# Designing a minibinder against an anti-repressor protein

Target, an anti-repressor protein: MNRLGINQLLYYLTGNLHSMLDSHDIFCYCMFIQCLHGEEEMQRQYHHPLEEGFEERIHTPVGVRSLVEDSHLMKLLRELDKDGFNVDGPLAELVALVNYVTSSQMTMQDLQTHLDYCAEQLRKQTT

Starting binder: SRRRKLRRLERAARRVERAYRRFQRVKREFRSGQASAMELADAELELWRAILRRYEAAREVLQ

Here is the predicted structure of the unmutated complex.
Amino acid sequence: MNRLGINQLLYYLTGNLHSMLDSHDIFCYCMFIQCLHGEEEMQRQYHHPLEEGFEERIHTPVGVRSLVEDSHLMKLLRELDKDGFNVDGPLAELVALVNYVTSSQMTMQDLQTHLDYCAEQLRKQTT
Amino acid sequence: SRRRKLRRLERAARRVERAYRRFQRVKREFRSGQASAMELADAELELWRAILRRYEAAREVLQ
Repeated sequence: MNRLGINQLLYYLTGNLHSMLDSHDIFCYCMFIQCLHGEEEMQRQYHHPLEEGFEERIHTPVGVRSLVEDSHLMKLLRELDKDGFNVDGPLAELVALVNYVTSSQMTMQDLQTHLDYCAEQLRKQTT
Repeated sequence: SRRRKLRRLERAARRVERAYRRFQRVKREFRSGQASAMELADAELELWRAILRRYEAAREVLQ
């Protein structure tokens, strides 16, 4: 655990980093700084929360695009791989799922466009 | 603006071709033990990113 990450956690928990310093907590701050050296402000390892407002869109074309461009699962697997775990199986499965989901999404969008065209053509013929 | 959309589509198509060639190269390297499974997955995902961008550009031309 890096020293600046602990300070960010204490800032989060207490609601204000400046109020910590007002309490004459220099010893605790120095201890946290020494413990957190070099890893400040990095996200916690294996911690990949949903982005604000994205929970409504995760099952939409935006979510499918995010799976390809900025996948939370890929980030997790990359961290596990870096730590020496064999992730070849889950990695192959993730890529296969991305393949099928992306292809299906494009097909569904094309179908939707075609249905909209058909609906418009029918509207023209009945009016 | 249709000309601009067509040039964007052409650029996207070239990106797909480059990503496909890179993916095929990385796949050969993976089979020979010269590339990791992570590198192969990265190359395949980059190919899908390019395919999606080409798809989006194509839809804009047809609108």

Every structure and effect described here came from computational prediction, not from measurement.

## Variant 1: R53D/Y55H

The predicted verdict on R53D/Y55H was improved binding. On binder helix 2, Arg53 had paired with target Glu69 but lain near the positive target Arg65. Asp53 reversed this, forming a salt bridge with Arg65 while lying near Glu69. Binder His55 kept tyrosine's packing against target Met106 and hydrogen-bonded to target Gln109 instead of Asp110 and the Met106 backbone. Neither substitution could be credited alone, and both were carried forward.

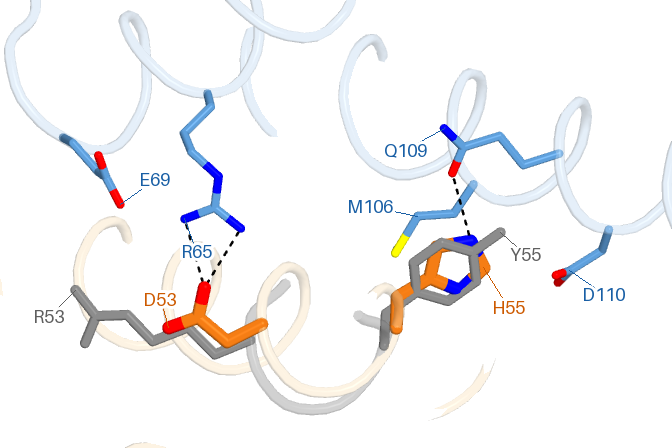
R53D/Y55H, with old side chains in gray, new ones in orange, and target Arg65, Glu69, Met106, Gln109 and Asp110 in blue. These views use one predicted model apiece and draw its polar contacts as dashes; the discussion ignores those that don't recur across predictions.

## Variant 2: A13S

For binding to the target, A13S was predicted to be neutral. Neither alanine nor serine at this position on binder helix 1 made steady contact with the target, and the running best stayed as it was.

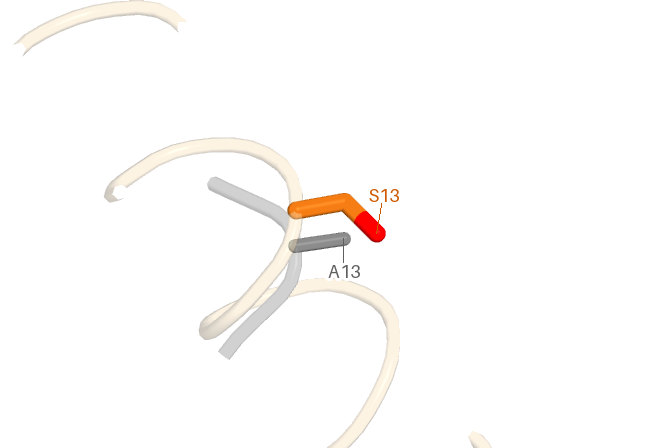
A13S, with no target residue near enough to be drawn.

## Variant 3: W48I

The computed binding call for W48I was a gain. On binder helix 2, Trp48 had rested against target Val68, Asn99, Thr102 and Met106, with a hydrogen bond to Asn99. Isoleucine gave up that bond and the Met106 contact but kept the other packing. A compact, branched hydrophobic group probably suited this patch better than the bulky indole. W48I joined the running best.

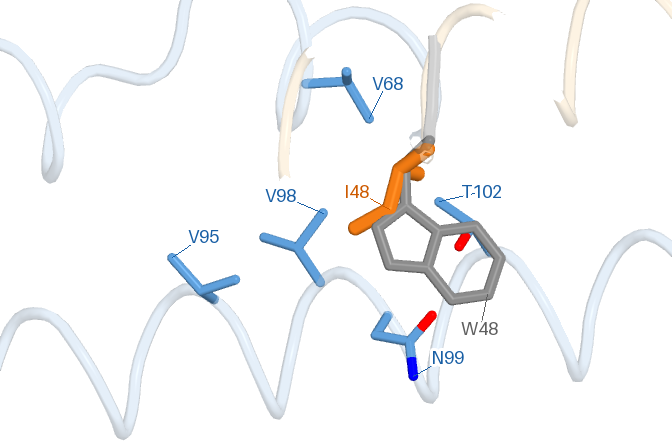
W48I, with the old binder overlaid on the new pose, beside target Val68, Val95, Val98, Asn99 and Thr102.

## Variant 4: Q24M/E56D

In the Q24M/E56D variant, predicted recognition of the target was about equal to that of the running best. Binder position 24, on helix 1, had no stable target contact either way. On helix 2, the shorter Asp56 preserved glutamate's salt bridge to target Arg65. Neither substitution was kept.

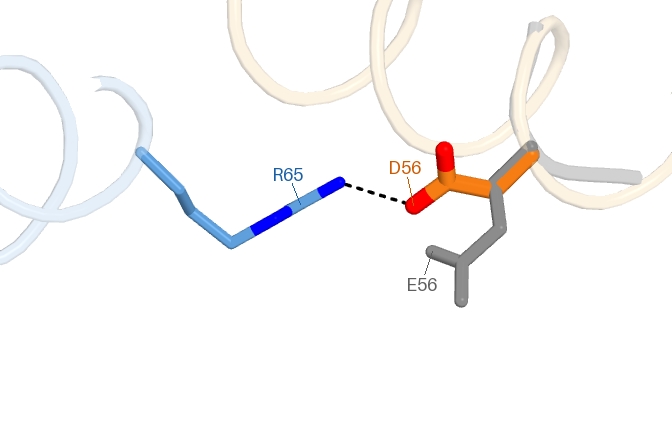
E56D beside target Arg65.

## Variant 5: R2F

Following R2F, the modelled complex was about equally stable. Trading a positive charge for an aromatic ring at the start of binder helix 1 neither made nor broke a target contact, and the substitution was dropped.

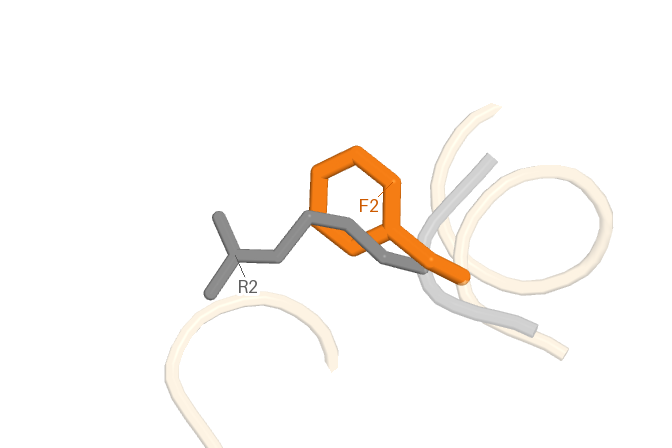
R2F, with no target residue within drawing range.

## Variant 6: R49K/E56D

Model output for R49K/E56D was essentially unaltered binding. On binder helix 2, Arg49 had lain against target Val68 and Glu69, whereas lysine touched only Glu69. Binder Asp56 again paired with target Arg65. Both substitutions conserved charge, which may explain why they were tolerated. Neither was carried forward.

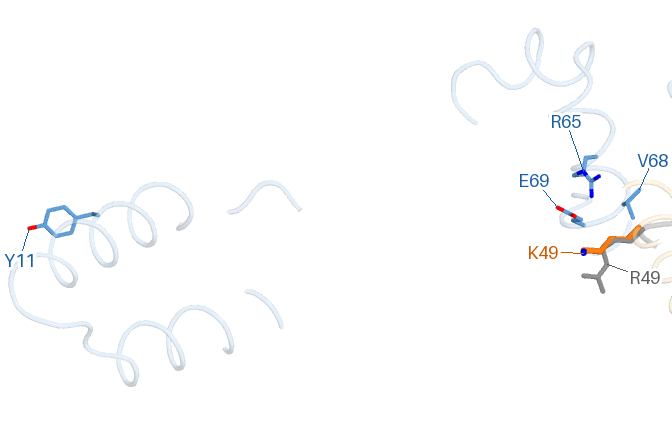
R49K with target Tyr11, Arg65, Val68 and Glu69.

## Variant 7: I51L

The predicted verdict on I51L was little change in binding. Ile51, on binder helix 2, had packed against target Met106, which leucine only grazed. New contacts elsewhere, including binder Leu52 against target Arg65, may have compensated, or the original contact may have mattered little. Isoleucine stayed.

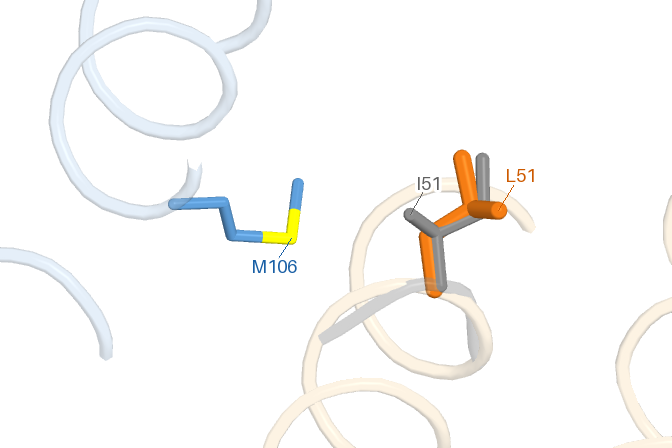
I51L next to target Met106.

## Variant 8: R7D/A37H

For binding to the target, R7D/A37H was computed to be neutral. Binder position 7, on helix 1, stayed out of the interface. On helix 2, His37 kept alanine's contact with target Asp88 and added a hydrogen bond to it. Such a bond replaces bonds to water, so its net value may have been small. The pair was not retained.

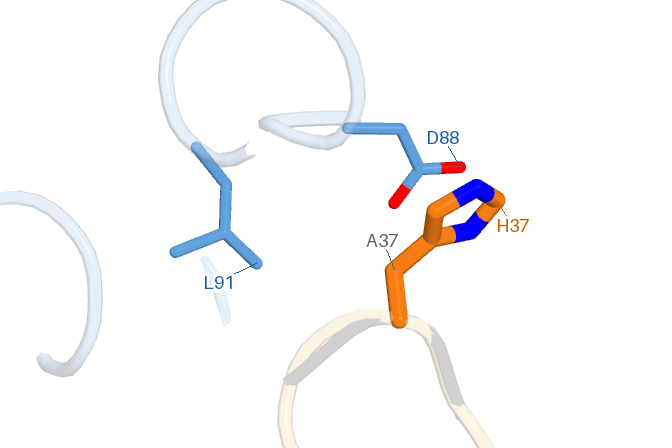
A37H with target Asp88 and Leu91.

## Variant 9: L47Y

The predicted binding call for L47Y was no change. Although position 47 lay on binder helix 2, neither leucine nor tyrosine engaged the target steadily. Neighbouring binder Ile48 lost its contact with target Val68 at no evident cost. The running best kept leucine.

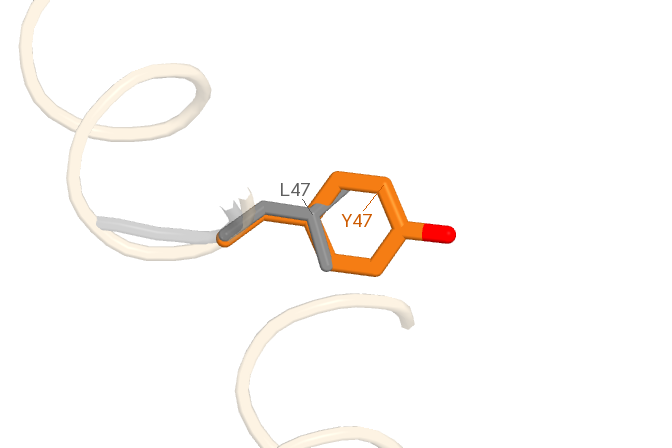
L47Y, with no target residue close enough to show.

## Variant 10: A41Y

In the A41Y variant, predicted recognition of the target was poorer than in the running best. Ala41, on binder helix 2, had sat against target Leu91, and tyrosine also reached target Ala92 and Val95. More contact did not mean a better fit: the large ring may have crowded a spot where the helices approached closely. Alanine was retained.

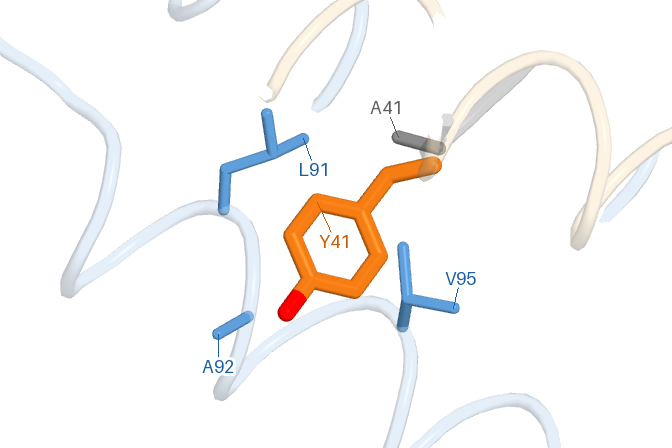
A41Y against target Leu91, Ala92 and Val95.

## Variant 11: A58R/R59L

Following A58R/R59L, the complex was predicted to be more stable. Near the end of binder helix 2, position 58 had no steady target contact before or after, while Leu59 packed against target Gln109 as arginine had. Hydrogen bonds appeared from binder Glu44 to target Asn99 and from binder His55 to the target Met106 backbone. The helix may have seated better, though neither substitution was tested alone. Both entered the running best.

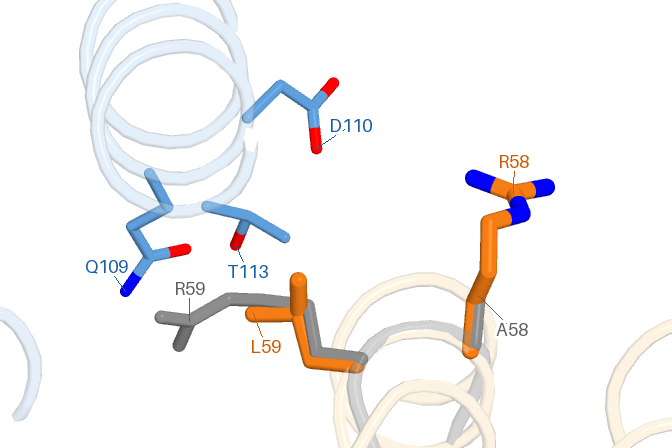
A58R/R59L with target Gln109, Asp110 and Thr113.

## Variant 12: R3E

Model output for R3E was much the same binding. This charge reversal fell early in binder helix 1, where neither side chain had a lasting target partner. It was not kept.

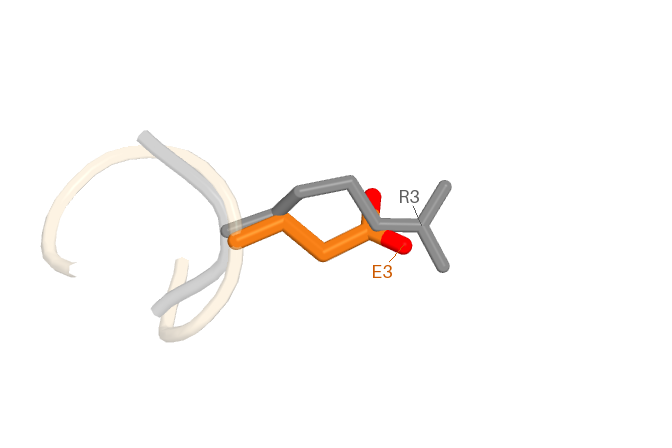
R3E, with no target residue near enough to appear.

## Variant 13: L52V

The predicted verdict on L52V was reduced binding. Leu52, on binder helix 2, had spanned target Arg65, Thr102 and Met106, but valine reached only Thr102. The hydrogen bond from binder Glu44 to target Asn99 also disappeared. Valine was probably too short to fill this space, and leucine stayed.

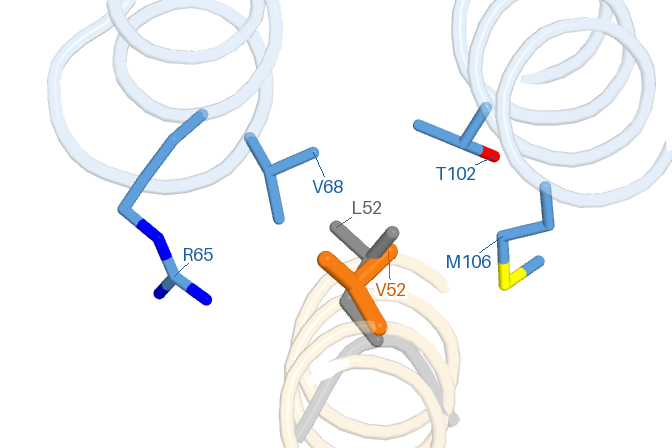
L52V among target Arg65, Val68, Thr102 and Met106.

## Variant 14: Q34E/I48N

For binding to the target, Q34E/I48N was predicted to be detrimental. Binder position 34, in a loop, made no steady target contact in either form. Binder Asn48 touched target Val68 and Thr102, as isoleucine had, and hydrogen-bonded to target Asn99 and Thr102. Those bonds may not have repaid the cost of burying a polar amide, although an effect of Q34E could not be excluded. Both were discarded.

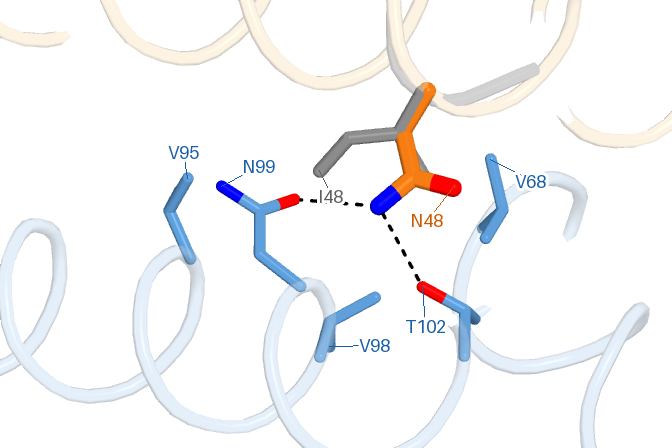
I48N with target Val68, Val95, Val98, Asn99 and Thr102.

## Variant 15: A37P/H55R

The computed binding call for A37P/H55R was a large loss. Binder Pro37 still touched target Asp88. Binder Arg55 formed a salt bridge with target Asp110 but lacked histidine's hydrogen bond to the target Met106 backbone. Binder Leu52 and Leu59 also lost their packing against target Thr102 and Gln109, respectively. The long arginine may have displaced this end of helix 2, or proline may have distorted the other. Neither was kept.

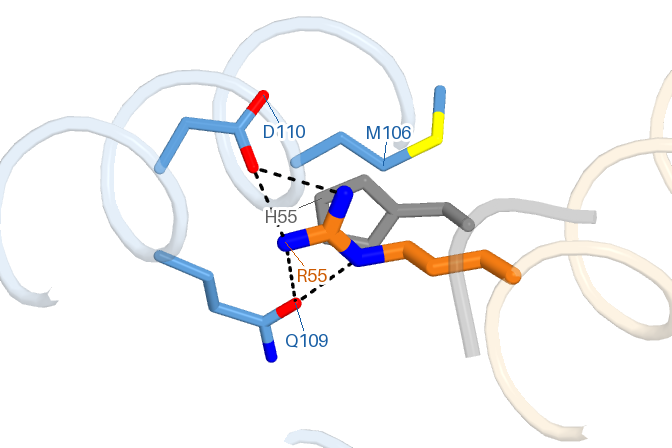
H55R with target Met106, Gln109 and Asp110.

## Variant 16: E56D

In the E56D variant, modelled recognition of the target roughly matched that of the running best. Tested alone, binder Asp56 held the salt bridge to target Arg65, as it had in variants 4 and 6. Either acid apparently had enough reach, and glutamate stayed.

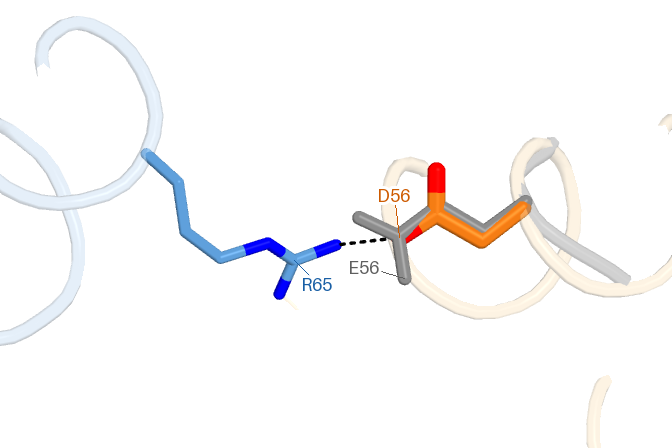
E56D and target Arg65.

## Variant 17: E44Y/L52F

Following E44Y/L52F, the predicted complex was far less stable. On binder helix 2, Tyr44 lay against target Val95 and Asn99 but lost glutamate's hydrogen bond to Asn99. Binder Phe52 kept contact with target Arg65 and Met106, and exchanged target Thr102 for Val64 and Gln105. One or both rings may have been too bulky for the site. The pair was rejected.

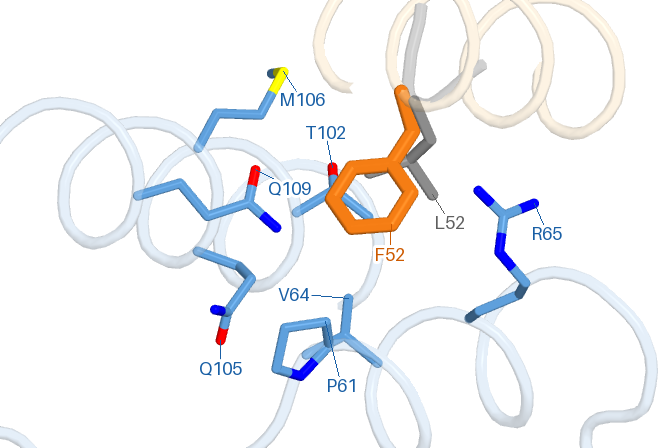
L52F among target Pro61, Val64, Arg65, Thr102, Gln105, Met106 and Gln109.

## Variant 18: A50R

Model output for A50R was no appreciable shift in binding. Position 50 fell between interface residues on binder helix 2, yet neither alanine nor arginine made steady target contact, presumably because the side chain pointed away. The running best was unchanged.

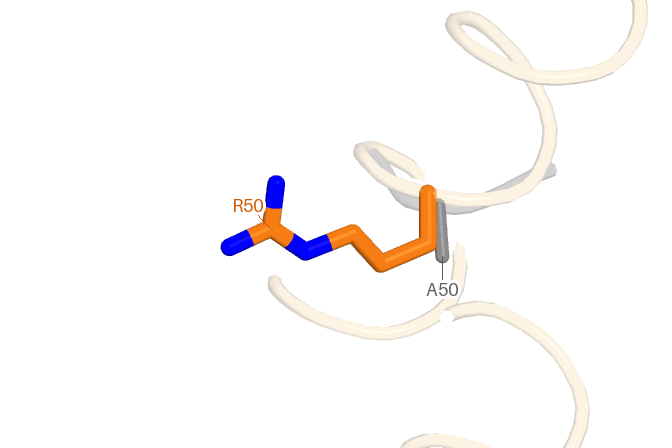
A50R, with no target residue close enough to be drawn.

## Variant 19: I48Q/D53Q

The predicted verdict on I48Q/D53Q was greatly reduced binding. Binder Gln48 touched target Asn99 and hydrogen-bonded to Thr102, but lost isoleucine's contact with target Val68. Binder Gln53 gave up aspartate's salt bridge and merely brushed target Arg65 and Glu69. Binder Leu52 also came away from target Thr102. Losing nonpolar packing and a charge pair together plausibly explained the drop, though their shares were unknown. Neither substitution was kept.

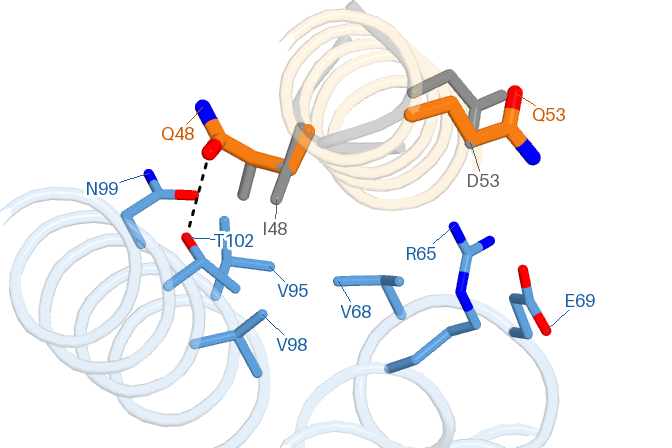
I48Q/D53Q with target Arg65, Val68, Glu69, Val95, Val98, Asn99 and Thr102.

## The final design

The overall best was variant 11, which carried W48I/R53D/Y55H/A58R/R59L. It was predicted to bind far better than the starting design, and its interface was modelled with confidence.

Final binder: SRRRKLRRLERAARRVERAYRRFQRVKREFRSGQASAMELADAELELIRAILDRHEARLEVLQ

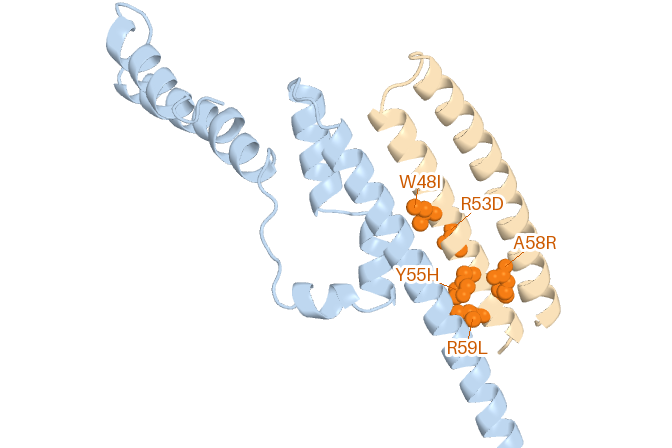
The whole final complex, with the target in pale blue, the binder in pale orange and side chains that differ from the start as orange spheres.

## What this target wants from a binder

One face of binder helix 2 carried the interface. At its centre, the predictions favored medium-sized aliphatic side chains: Ile48 against target Val68, Asn99 and Thr102, and Leu52 against target Arg65, Thr102 and Met106. Beside them, the favored design offered target Arg65 acidic partners at binder positions 53 and 56, with either aspartate or glutamate serving at 56.

Early in the helix, the predictions favored a small Ala41 against target Leu91. Binder Met38 and Leu45 supplied further packing and Asp42 paired with target Arg78, though these were never varied. Binder Glu44 hydrogen-bonded to target Asn99. At the far end, binder His55 hydrogen-bonded to target Gln109, Asp110 and the Met106 backbone, while binder Leu59 rested on Gln109; each had arrived with a second substitution.

The predictions argued against tyrosine at binder position 41, tryptophan at 48 and valine at 52. Less certainly, because they came in pairs, they also disfavored polar amides at 48, loss of the acid at 53, aromatic rings at 44 and 52, and proline at 37 with arginine at 55. Changes confined to positions outside the interface made little difference. Overall, the predictions favored side chains of fitting size and charge over extra bulk or extra hydrogen bonds.